The target is an archaeal translation initiation factor 5A-like N-terminal domain-containing protein.

Target sequence: MKKSAKEIKKDDEILVAGKKCKVLGIEISDIGKHGKSKVRLELLTPENEKLVIIRPDDYPFEVV

Starting minibinder sequence: SDEELIKKIDDDFLDFIVSLIFEAKGLSIKQLVNEFKEAPSYFNDFKKIIRSKRAYRYLKRKAFKKLKSKKLRRYFDELVRVVRSQ

Modelled complex:
């Protein structure tokens, strides 16, 4: 199932570069002058390490 | 123009690129390019930027301020190489 970055919720599990990561947190920036915002996701990798990624708010993720 | 391309290298674009490179640790660059393509506006801009000598130098300087290690910089160079081959 696919969700856009702005639709991702804490505790969702998403594929990032082929790895299943658990969403620990989400921050959505204010909409900029070009009508776009960015989404900052804090993730827990399968290796139990924290990874922060940044995507445009319409970026699709595979939710597992 | 180069000036128009350099304008596209704003903080959001740089954050996205740097974020992709951090994901490359122990991961396939080919998979990373596929993720990049899911942001088509950024991907199309990136393709144009890396083909302009002036814009590419600017992007690389800005990205390397955040990509401090030799390993991360190599991932960036490999991303560029793979995208140029497509």
């Amino acid at each position: 199932m696919k969700k856009s970055a702005k639709e991702i919720k804490k505790d969702d599990e998403i594929l990032v570069a082929g790895k299943k990561c658990k969403v620990l947190g989400i921050e959505i920036s204010d909409i900029g002058k070009h009508g776009k915002s960015k989404v900052r996701l804090e993730l827990l990798t399968p290796e139990n390490e924290k990874l922060v990624i940044i995507r445009p708010d319409d970026y699709p993720f595979e939710v597992v | 123009s180069d000036e128009e391309l350099i304008k596209k290298i704003d903080d959001d674009f740089l954050d996205f690129i740097v974020s992709l490179i951090f994901e490359a640790k122990g991961l396939s660059i080919k998979q990373l390019v596929n993720e990049f393509k899911e942001a088509p506006s950024y991907f199309n801009d990136f393709k144009k930027i890396i083909r302009s000598k002036r814009a590419y130098r600017y992007l690389k300087r800005k990205a390397f301020k955040k990509l401090k290690s030799k390993k991360l910089r190599r991932y960036f160079d490999e991303l560029v190489r793979v995208v140029r081959s497509q």

All structures and binding changes here are computational predictions, not experimental observations.

## Variant 1: E35F

We begin in the binder's third helix. Glu35 rests against the target's Ala17, hydrogen-bonds to that residue's backbone and forms a salt bridge with Arg55, while its own backbone bonds to Tyr59.

Following E35F, this binder is predicted to bind less tightly, so the starting design remains our best so far, the incumbent. The variant cannot be placed reliably on the target, but phenylalanine has no way to reproduce the carboxylate's polar interactions, which probably explains the loss.

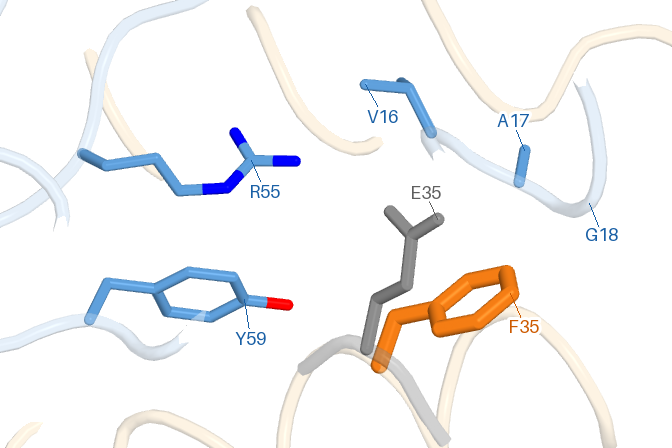
E35F is shown with the old side chain gray, the new one orange, and target residues including Ala17, Arg55 and Tyr59 blue. Throughout, dashed lines are the polar contacts of just the one model drawn; only those that persist from model to model count as bonds in the text.

## Variant 2: L20W

In the binder's second helix, Leu20 only grazes the target's Arg55. L20W probably impairs binding, according to the model. No dependable bound structure emerges, so we can only suspect that tryptophan is too bulky here.

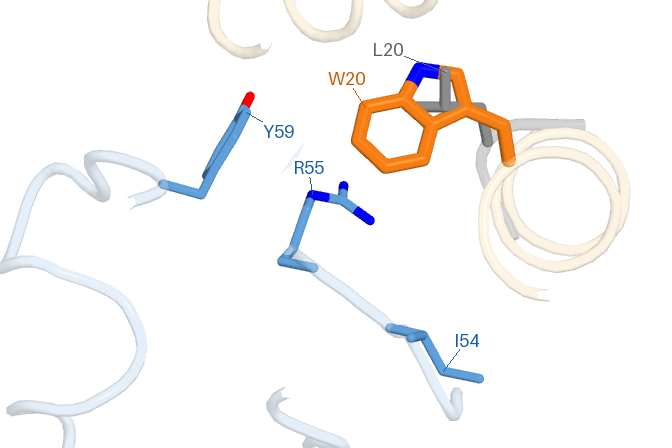
L20W is shown beside target residues Ile54, Arg55 and Tyr59.

## Variant 3: S19I

Next door, the binder's Ser19 lies against a target strand at Ile53 and Ile54, hydrogen-bonding to the Ile54 backbone and to Arg55. As long as S19I is included, the binder is expected to underperform the incumbent. Its placement is uncertain, but isoleucine removes the hydroxyl and adds branched bulk, and either could disturb so close an approach.

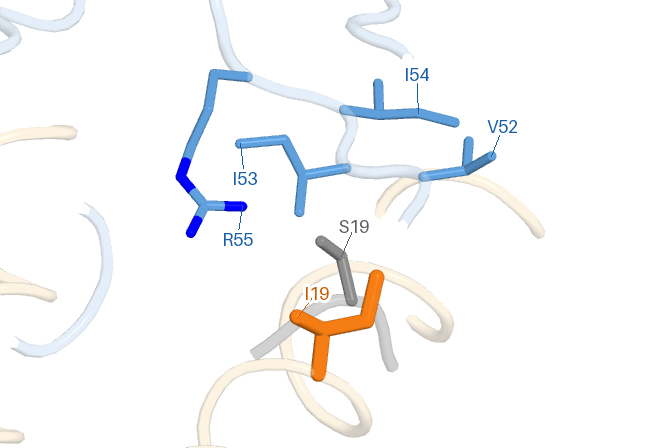
S19I appears with the target strand from Val52 to Arg55.

## Variant 4: L20K

Back at the binder's Leu20, on the edge of the target's Arg55, the substitution is now lysine. The model suggests that L20K leaves affinity lower than before, and it offers no trustworthy pose. Repulsion from Arg55 is possible, though tryptophan's similar result hints that leucine's size and shape matter, perhaps in supporting the binder's own fold.

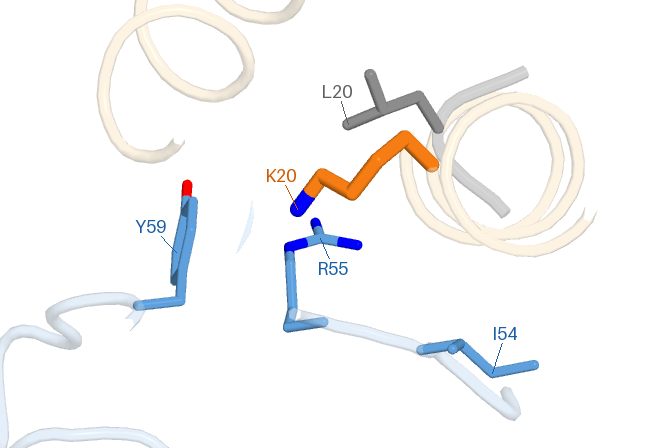
L20K is laid onto the earlier design's pose, near target residues Ile54, Arg55 and Tyr59.

## Variant 5: F16W+Q31L

Here two binder residues change together. Phe16, in the second helix, sits against the target's Arg55 and Pro56, while Gln31, in the third, brushes Ala17.

Against the target, the F16W+Q31L variant is predicted to perform worse than the incumbent. With the bound arrangement unresolved, this pair alone cannot tell us which substitution is responsible.

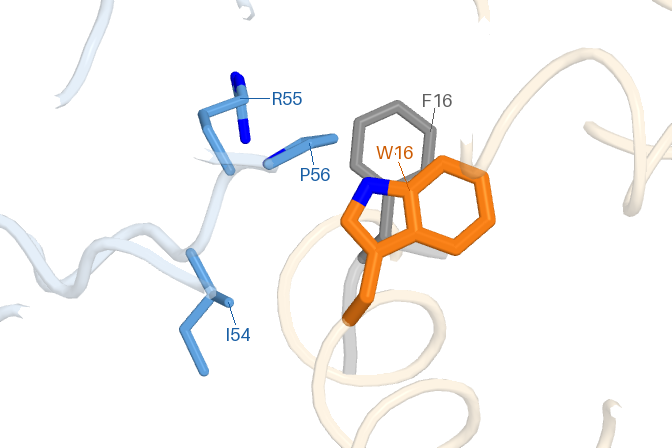
F16W is shown with target residues Ile54, Arg55 and Pro56.

## Variant 6: L27D

Leu27, in the loop between the binder's second and third helices, touches the target's Ala17. Following L27D, the binder is predicted to hold on about as tightly as the incumbent, which stays in place.

Aspartate gives up Ala17 and just reaches the target's Lys19, while binder Phe16 gains contact with target Tyr59. These changes may offset each other, or leucine may contribute little to begin with.

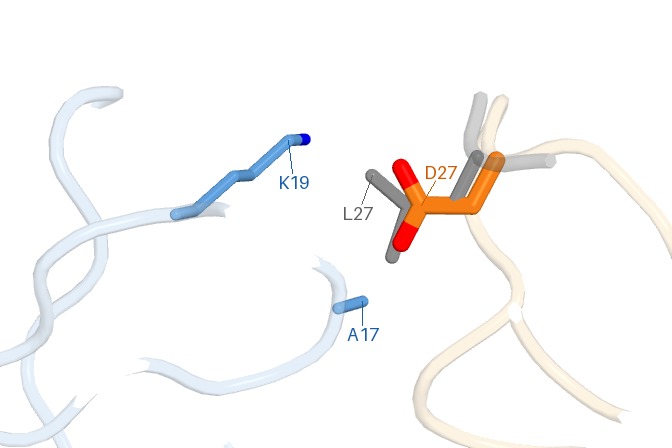
L27D appears beside target residues Ala17 and Lys19.

## Variant 7: F16W

Now tryptophan alone replaces the binder's Phe16, the ring lying against target Arg55 and Pro56. In the model, F16W probably impairs binding. There is no reliable structure to inspect, but the larger ring may fit this surface poorly. This substitution could account for the earlier pair's loss, leaving the effect of Q31L unknown.

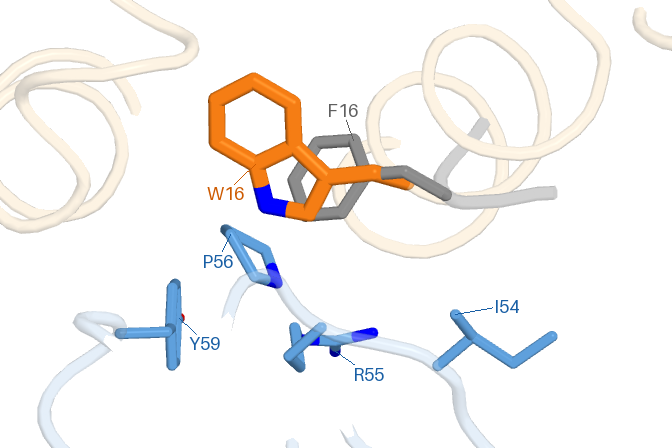
F16W is shown among target residues Ile54, Arg55, Pro56 and Tyr59.

## Variant 8: S19F

We return to the binder's Ser19 and its hydrogen bonds to target Ile54 and Arg55. With S19F included, the binder is expected to fall short of the incumbent. The model cannot settle on a pose. As with isoleucine, a larger nonpolar group probably crowds the strand while sacrificing hydrogen bonding.

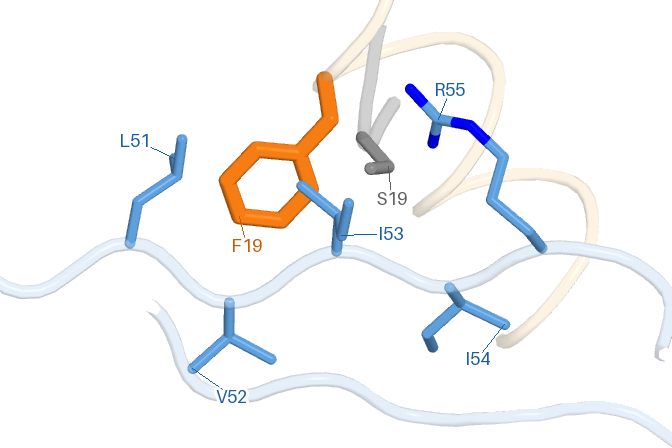
S19F appears with target residues Leu51 through Arg55.

## Variant 9: Q31D

The binder's Gln31 makes only glancing contact with the target's Ala17. The model suggests that Q31D leaves affinity about where it was, and the substitution is not kept. Aspartate skims Ala17 much as glutamine does, so this position appears peripheral.

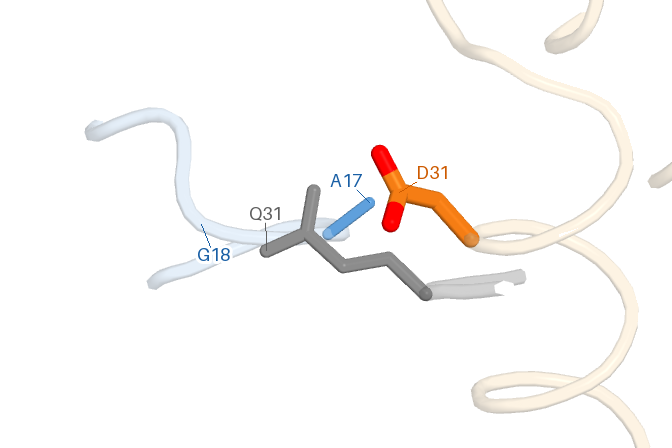
Q31D is shown near target residues Ala17 and Gly18.

## Variant 10: S19D

What about a polar replacement for the binder's Ser19, against the target's Ile53, Ile54 and Arg55? The S19D variant performs worse than the incumbent in the prediction, and its position on the target is unclear.

Even with an arginine nearby, a negative charge does not rescue this site. Isoleucine, phenylalanine and aspartate are all larger than serine and lack its hydroxyl, suggesting a need for a small side chain that can donate a hydrogen bond.

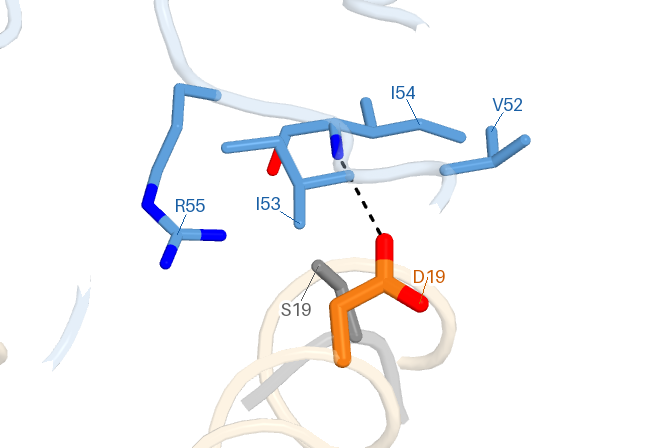
S19D is shown alongside target residues Val52 through Arg55.

## Variant 11: D12N

Earlier in the binder's second helix, Asp12 forms a salt bridge with the target's Lys38. Following D12N, this binder is predicted to bind far more tightly, and it becomes the incumbent.

Asn12 still lies against target Lys38 and now hydrogen-bonds to the backbone of Lys36, in a target loop. Asparagine is about the size of aspartate, but its amide can donate a hydrogen bond. That backbone interaction may be worth more than a salt bridge competing with water.

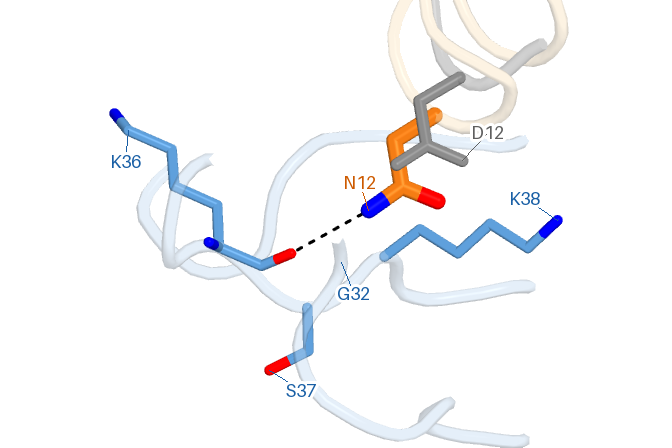
D12N appears with target residues Gly32, Lys36, Ser37 and Lys38.

## Variant 12: N12Y+E23D

Tyrosine replaces the binder's new Asn12, which engages target Lys36 and Lys38. Aspartate also shortens binder Glu23, which touches the target's Ile53 and pairs with Arg55. N12Y+E23D probably impairs binding, and the predicted loss is large.

Tyr12 contacts the target's Ile31, His34 and Lys36, with a hydrogen bond to Lys36. Asp23 keeps glutamate's partners and adds target Val16. But the binder shifts: its Lys8 meets target His34, and its Lys7 approaches the like-charged target Lys33. Binder Asp15 leaves target Ile54, and binder Glu35 loses its bonds to Ala17 and Arg55. The displacement probably costs more than the new contacts provide, though we cannot assign it to either substitution.

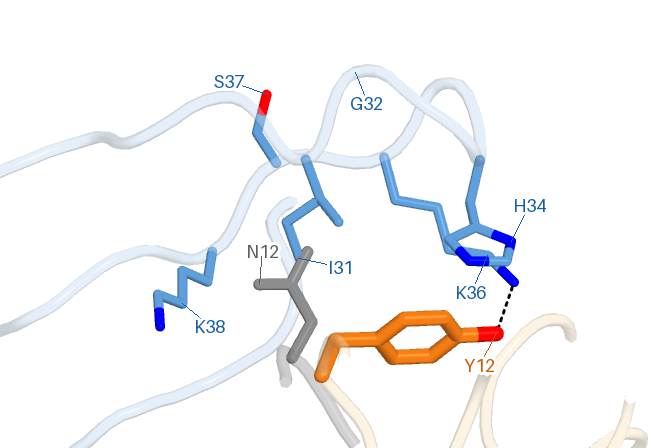
N12Y is shown with target residues including Ile31, His34, Lys36 and Lys38.

## Variant 13: L27F

With Asn12 retained, we revisit the binder's loop, where Leu27 touches target Ala17. As long as L27F is included, the binder is expected to outbind the incumbent by a wide margin, so this substitution is carried forward.

Phe27 spreads across the target's Val16, Ala17, Lys19 and Leu51, although binder Ser19 loses its hydrogen bond to Arg55. The ring seems to cover a largely nonpolar patch that leucine hardly uses, which would also explain why exchanging leucine for aspartate matters so little.

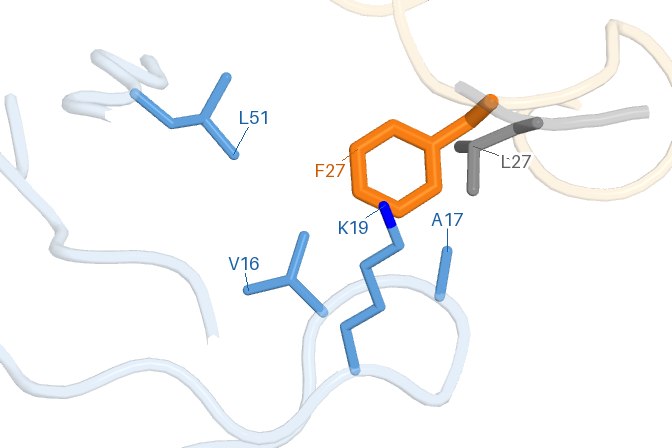
L27F appears with target residues Val16, Ala17, Lys19 and Leu51.

## Variant 14: G26Q+E38K

Gly26 ends the binder's second helix, just within reach of target Lys19. Binder Glu38, in the third helix, rests on the target's Tyr59 and Pro60. The model suggests that G26Q+E38K leaves affinity higher than before, and both substitutions join the incumbent.

Gln26 lightly brushes the target's Lys19, Thr45, Glu49, Lys50 and Leu51. The binder's new Lys38 keeps the Tyr59 and Pro60 contacts, while its Glu35 loses the salt bridge to Arg55. These contacts do not clearly explain the gain. Glutamine may steady the helix, or the charge reversal may help, but neither is tested alone.

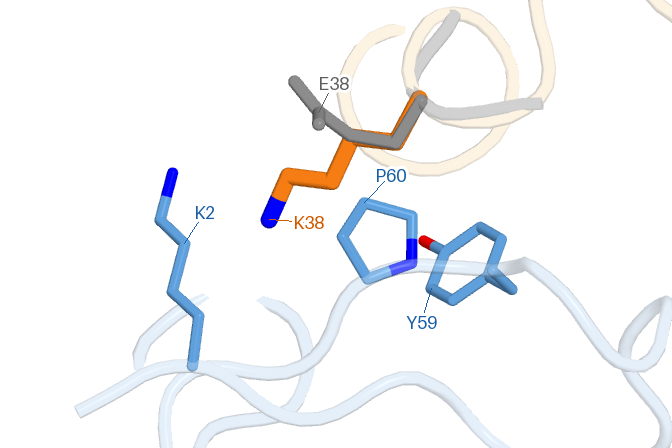
E38K is shown near target residues Lys2, Tyr59 and Pro60.

## Variant 15: F16R

Arginine now replaces the binder's Phe16, over target Arg55 and Pro56. Against the target, the F16R variant is computed to perform far worse than the incumbent. Arg16 loses Pro56 and puts its positive charge close to Arg55, which it still touches. Repulsion and the loss of a well-fitting ring are the likely costs.

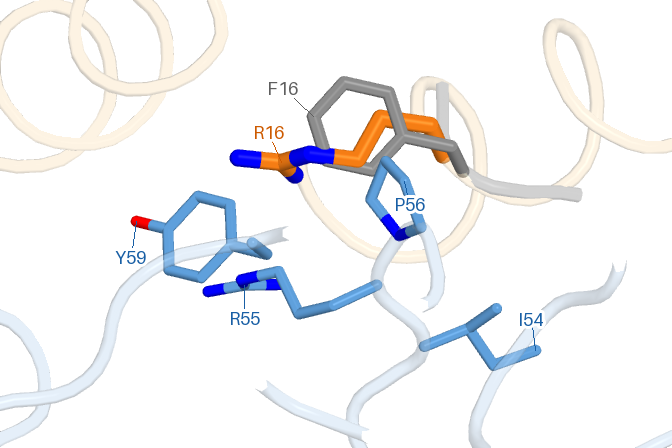
F16R appears among target residues Ile54, Arg55, Pro56 and Tyr59.

## Variant 16: K30P

Lys30, near the start of the binder's third helix, has no lasting contact with the target. Following K30P, predicted binding is about as tight as before, and the incumbent keeps its lysine. Proline makes no steady contact either, and may be tolerated because it disrupts a helix least in the first turn.

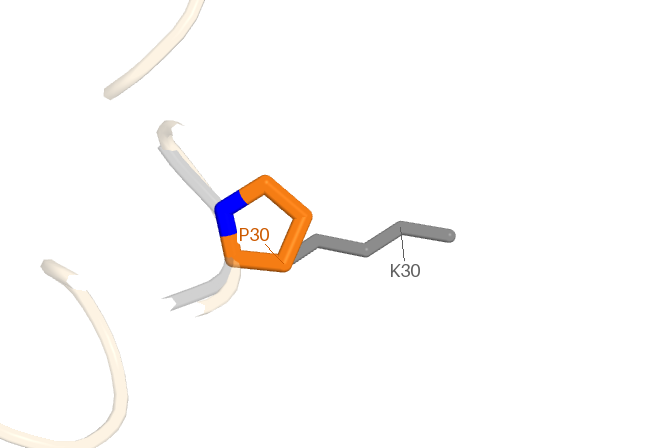
K30P is shown with no target residue close enough to be drawn.

## Variant 17: A39W+Y42L

The binder's Ala39, in a loop, touches target Tyr59, and its Tyr42, in the fourth helix, leans on target Pro56. With A39W+Y42L included, the binder is expected to underperform the incumbent badly.

Trp39 leaves Tyr59 for the target's Lys36, Pro56 and Asp58, hydrogen-bonding to Asp58, while Leu42 scarcely reaches Pro56. Binder Phe16 picks up target Lys38 and Ile54, but Asn12 and Asp15 lose their respective packing against those residues. Added bulk at 39, reduced coverage from 42, or both may unsettle the interface.

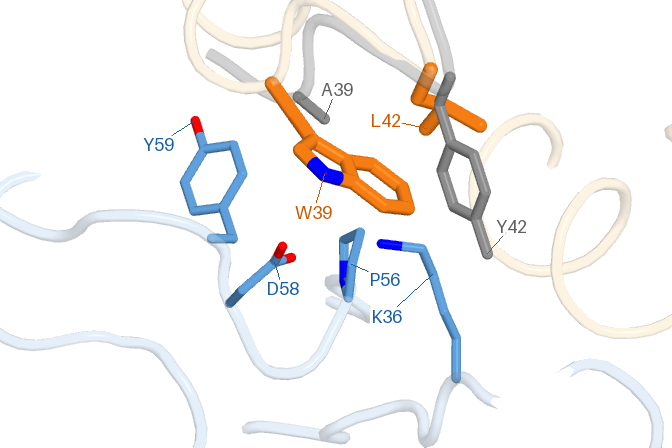
A39W+Y42L is shown with target residues Lys36, Pro56, Asp58 and Tyr59.

## Variant 18: N12D+F16Y

The binder's Asn12, bonded to the target's Lys36 backbone and lying against target Lys38, reverts to aspartate. Binder Phe16, over Arg55 and Pro56, gains a hydroxyl. The model suggests that N12D+F16Y lowers affinity, so the incumbent stands.

Tyr16 preserves the ring's contacts, whereas Asp12 loses the backbone bond and only grazes both lysines. Together with the D12N result, this points toward position 12, though tyrosine's own effect is not isolated.

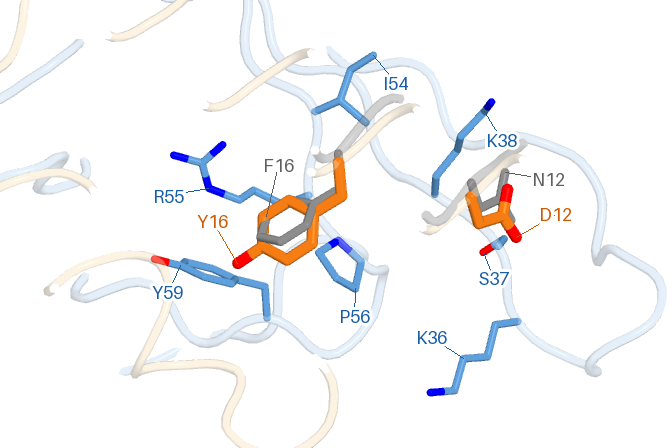
N12D+F16Y appears with target residues including Lys36, Lys38, Arg55 and Pro56.

## What the predictions favor

The best design overall carries D12N+G26Q+L27F+E38K. It is predicted to bind far better than the start, with a confidently modelled interface.

Final sequence: SDEELIKKIDDNFLDFIVSLIFEAKQFSIKQLVNEFKKAPSYFNDFKKIIRSKRAYRYLKRKAFKKLKSKKLRRYFDELVRVVRSQ

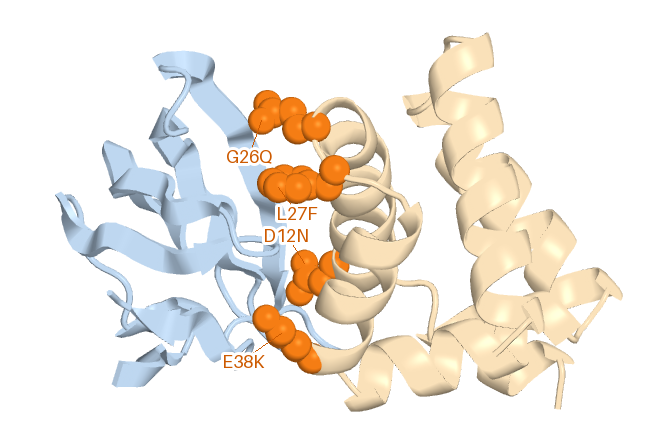
The whole final complex shows the target in pale blue and the binder in pale orange, with side chains that differ from the start as orange spheres.

So what does this target want? Along the binder's second helix, the predictions favor asparagine at 12 to reach the target's Lys36 backbone, phenylalanine at 16 over Arg55 and Pro56, and a small serine at 19 bonded to the Ile54 backbone. The binder's acidic Asp15 and Glu23 add salt bridges to target Lys38 and Arg55, respectively.

Beyond that helix, they favor phenylalanine at 27 to cover the target's patch around Val16 and Leu51, and glutamate at 35 to hydrogen-bond with Ala17 and Tyr59. Binder Ala39 and Tyr42 are best kept together against target Tyr59 and Pro56, and the support for binder Gln26 and Lys38 applies only to the pair. Binder positions 30 and 31 show some tolerance.

The predictions argue against enlarging the binder's Ser19, placing tryptophan or a positive charge at 16 or 20, and trading Glu35 for a nonpolar ring. They also caution against judging a substitution by its new contacts alone, since those can come at the expense of the rest of the interface.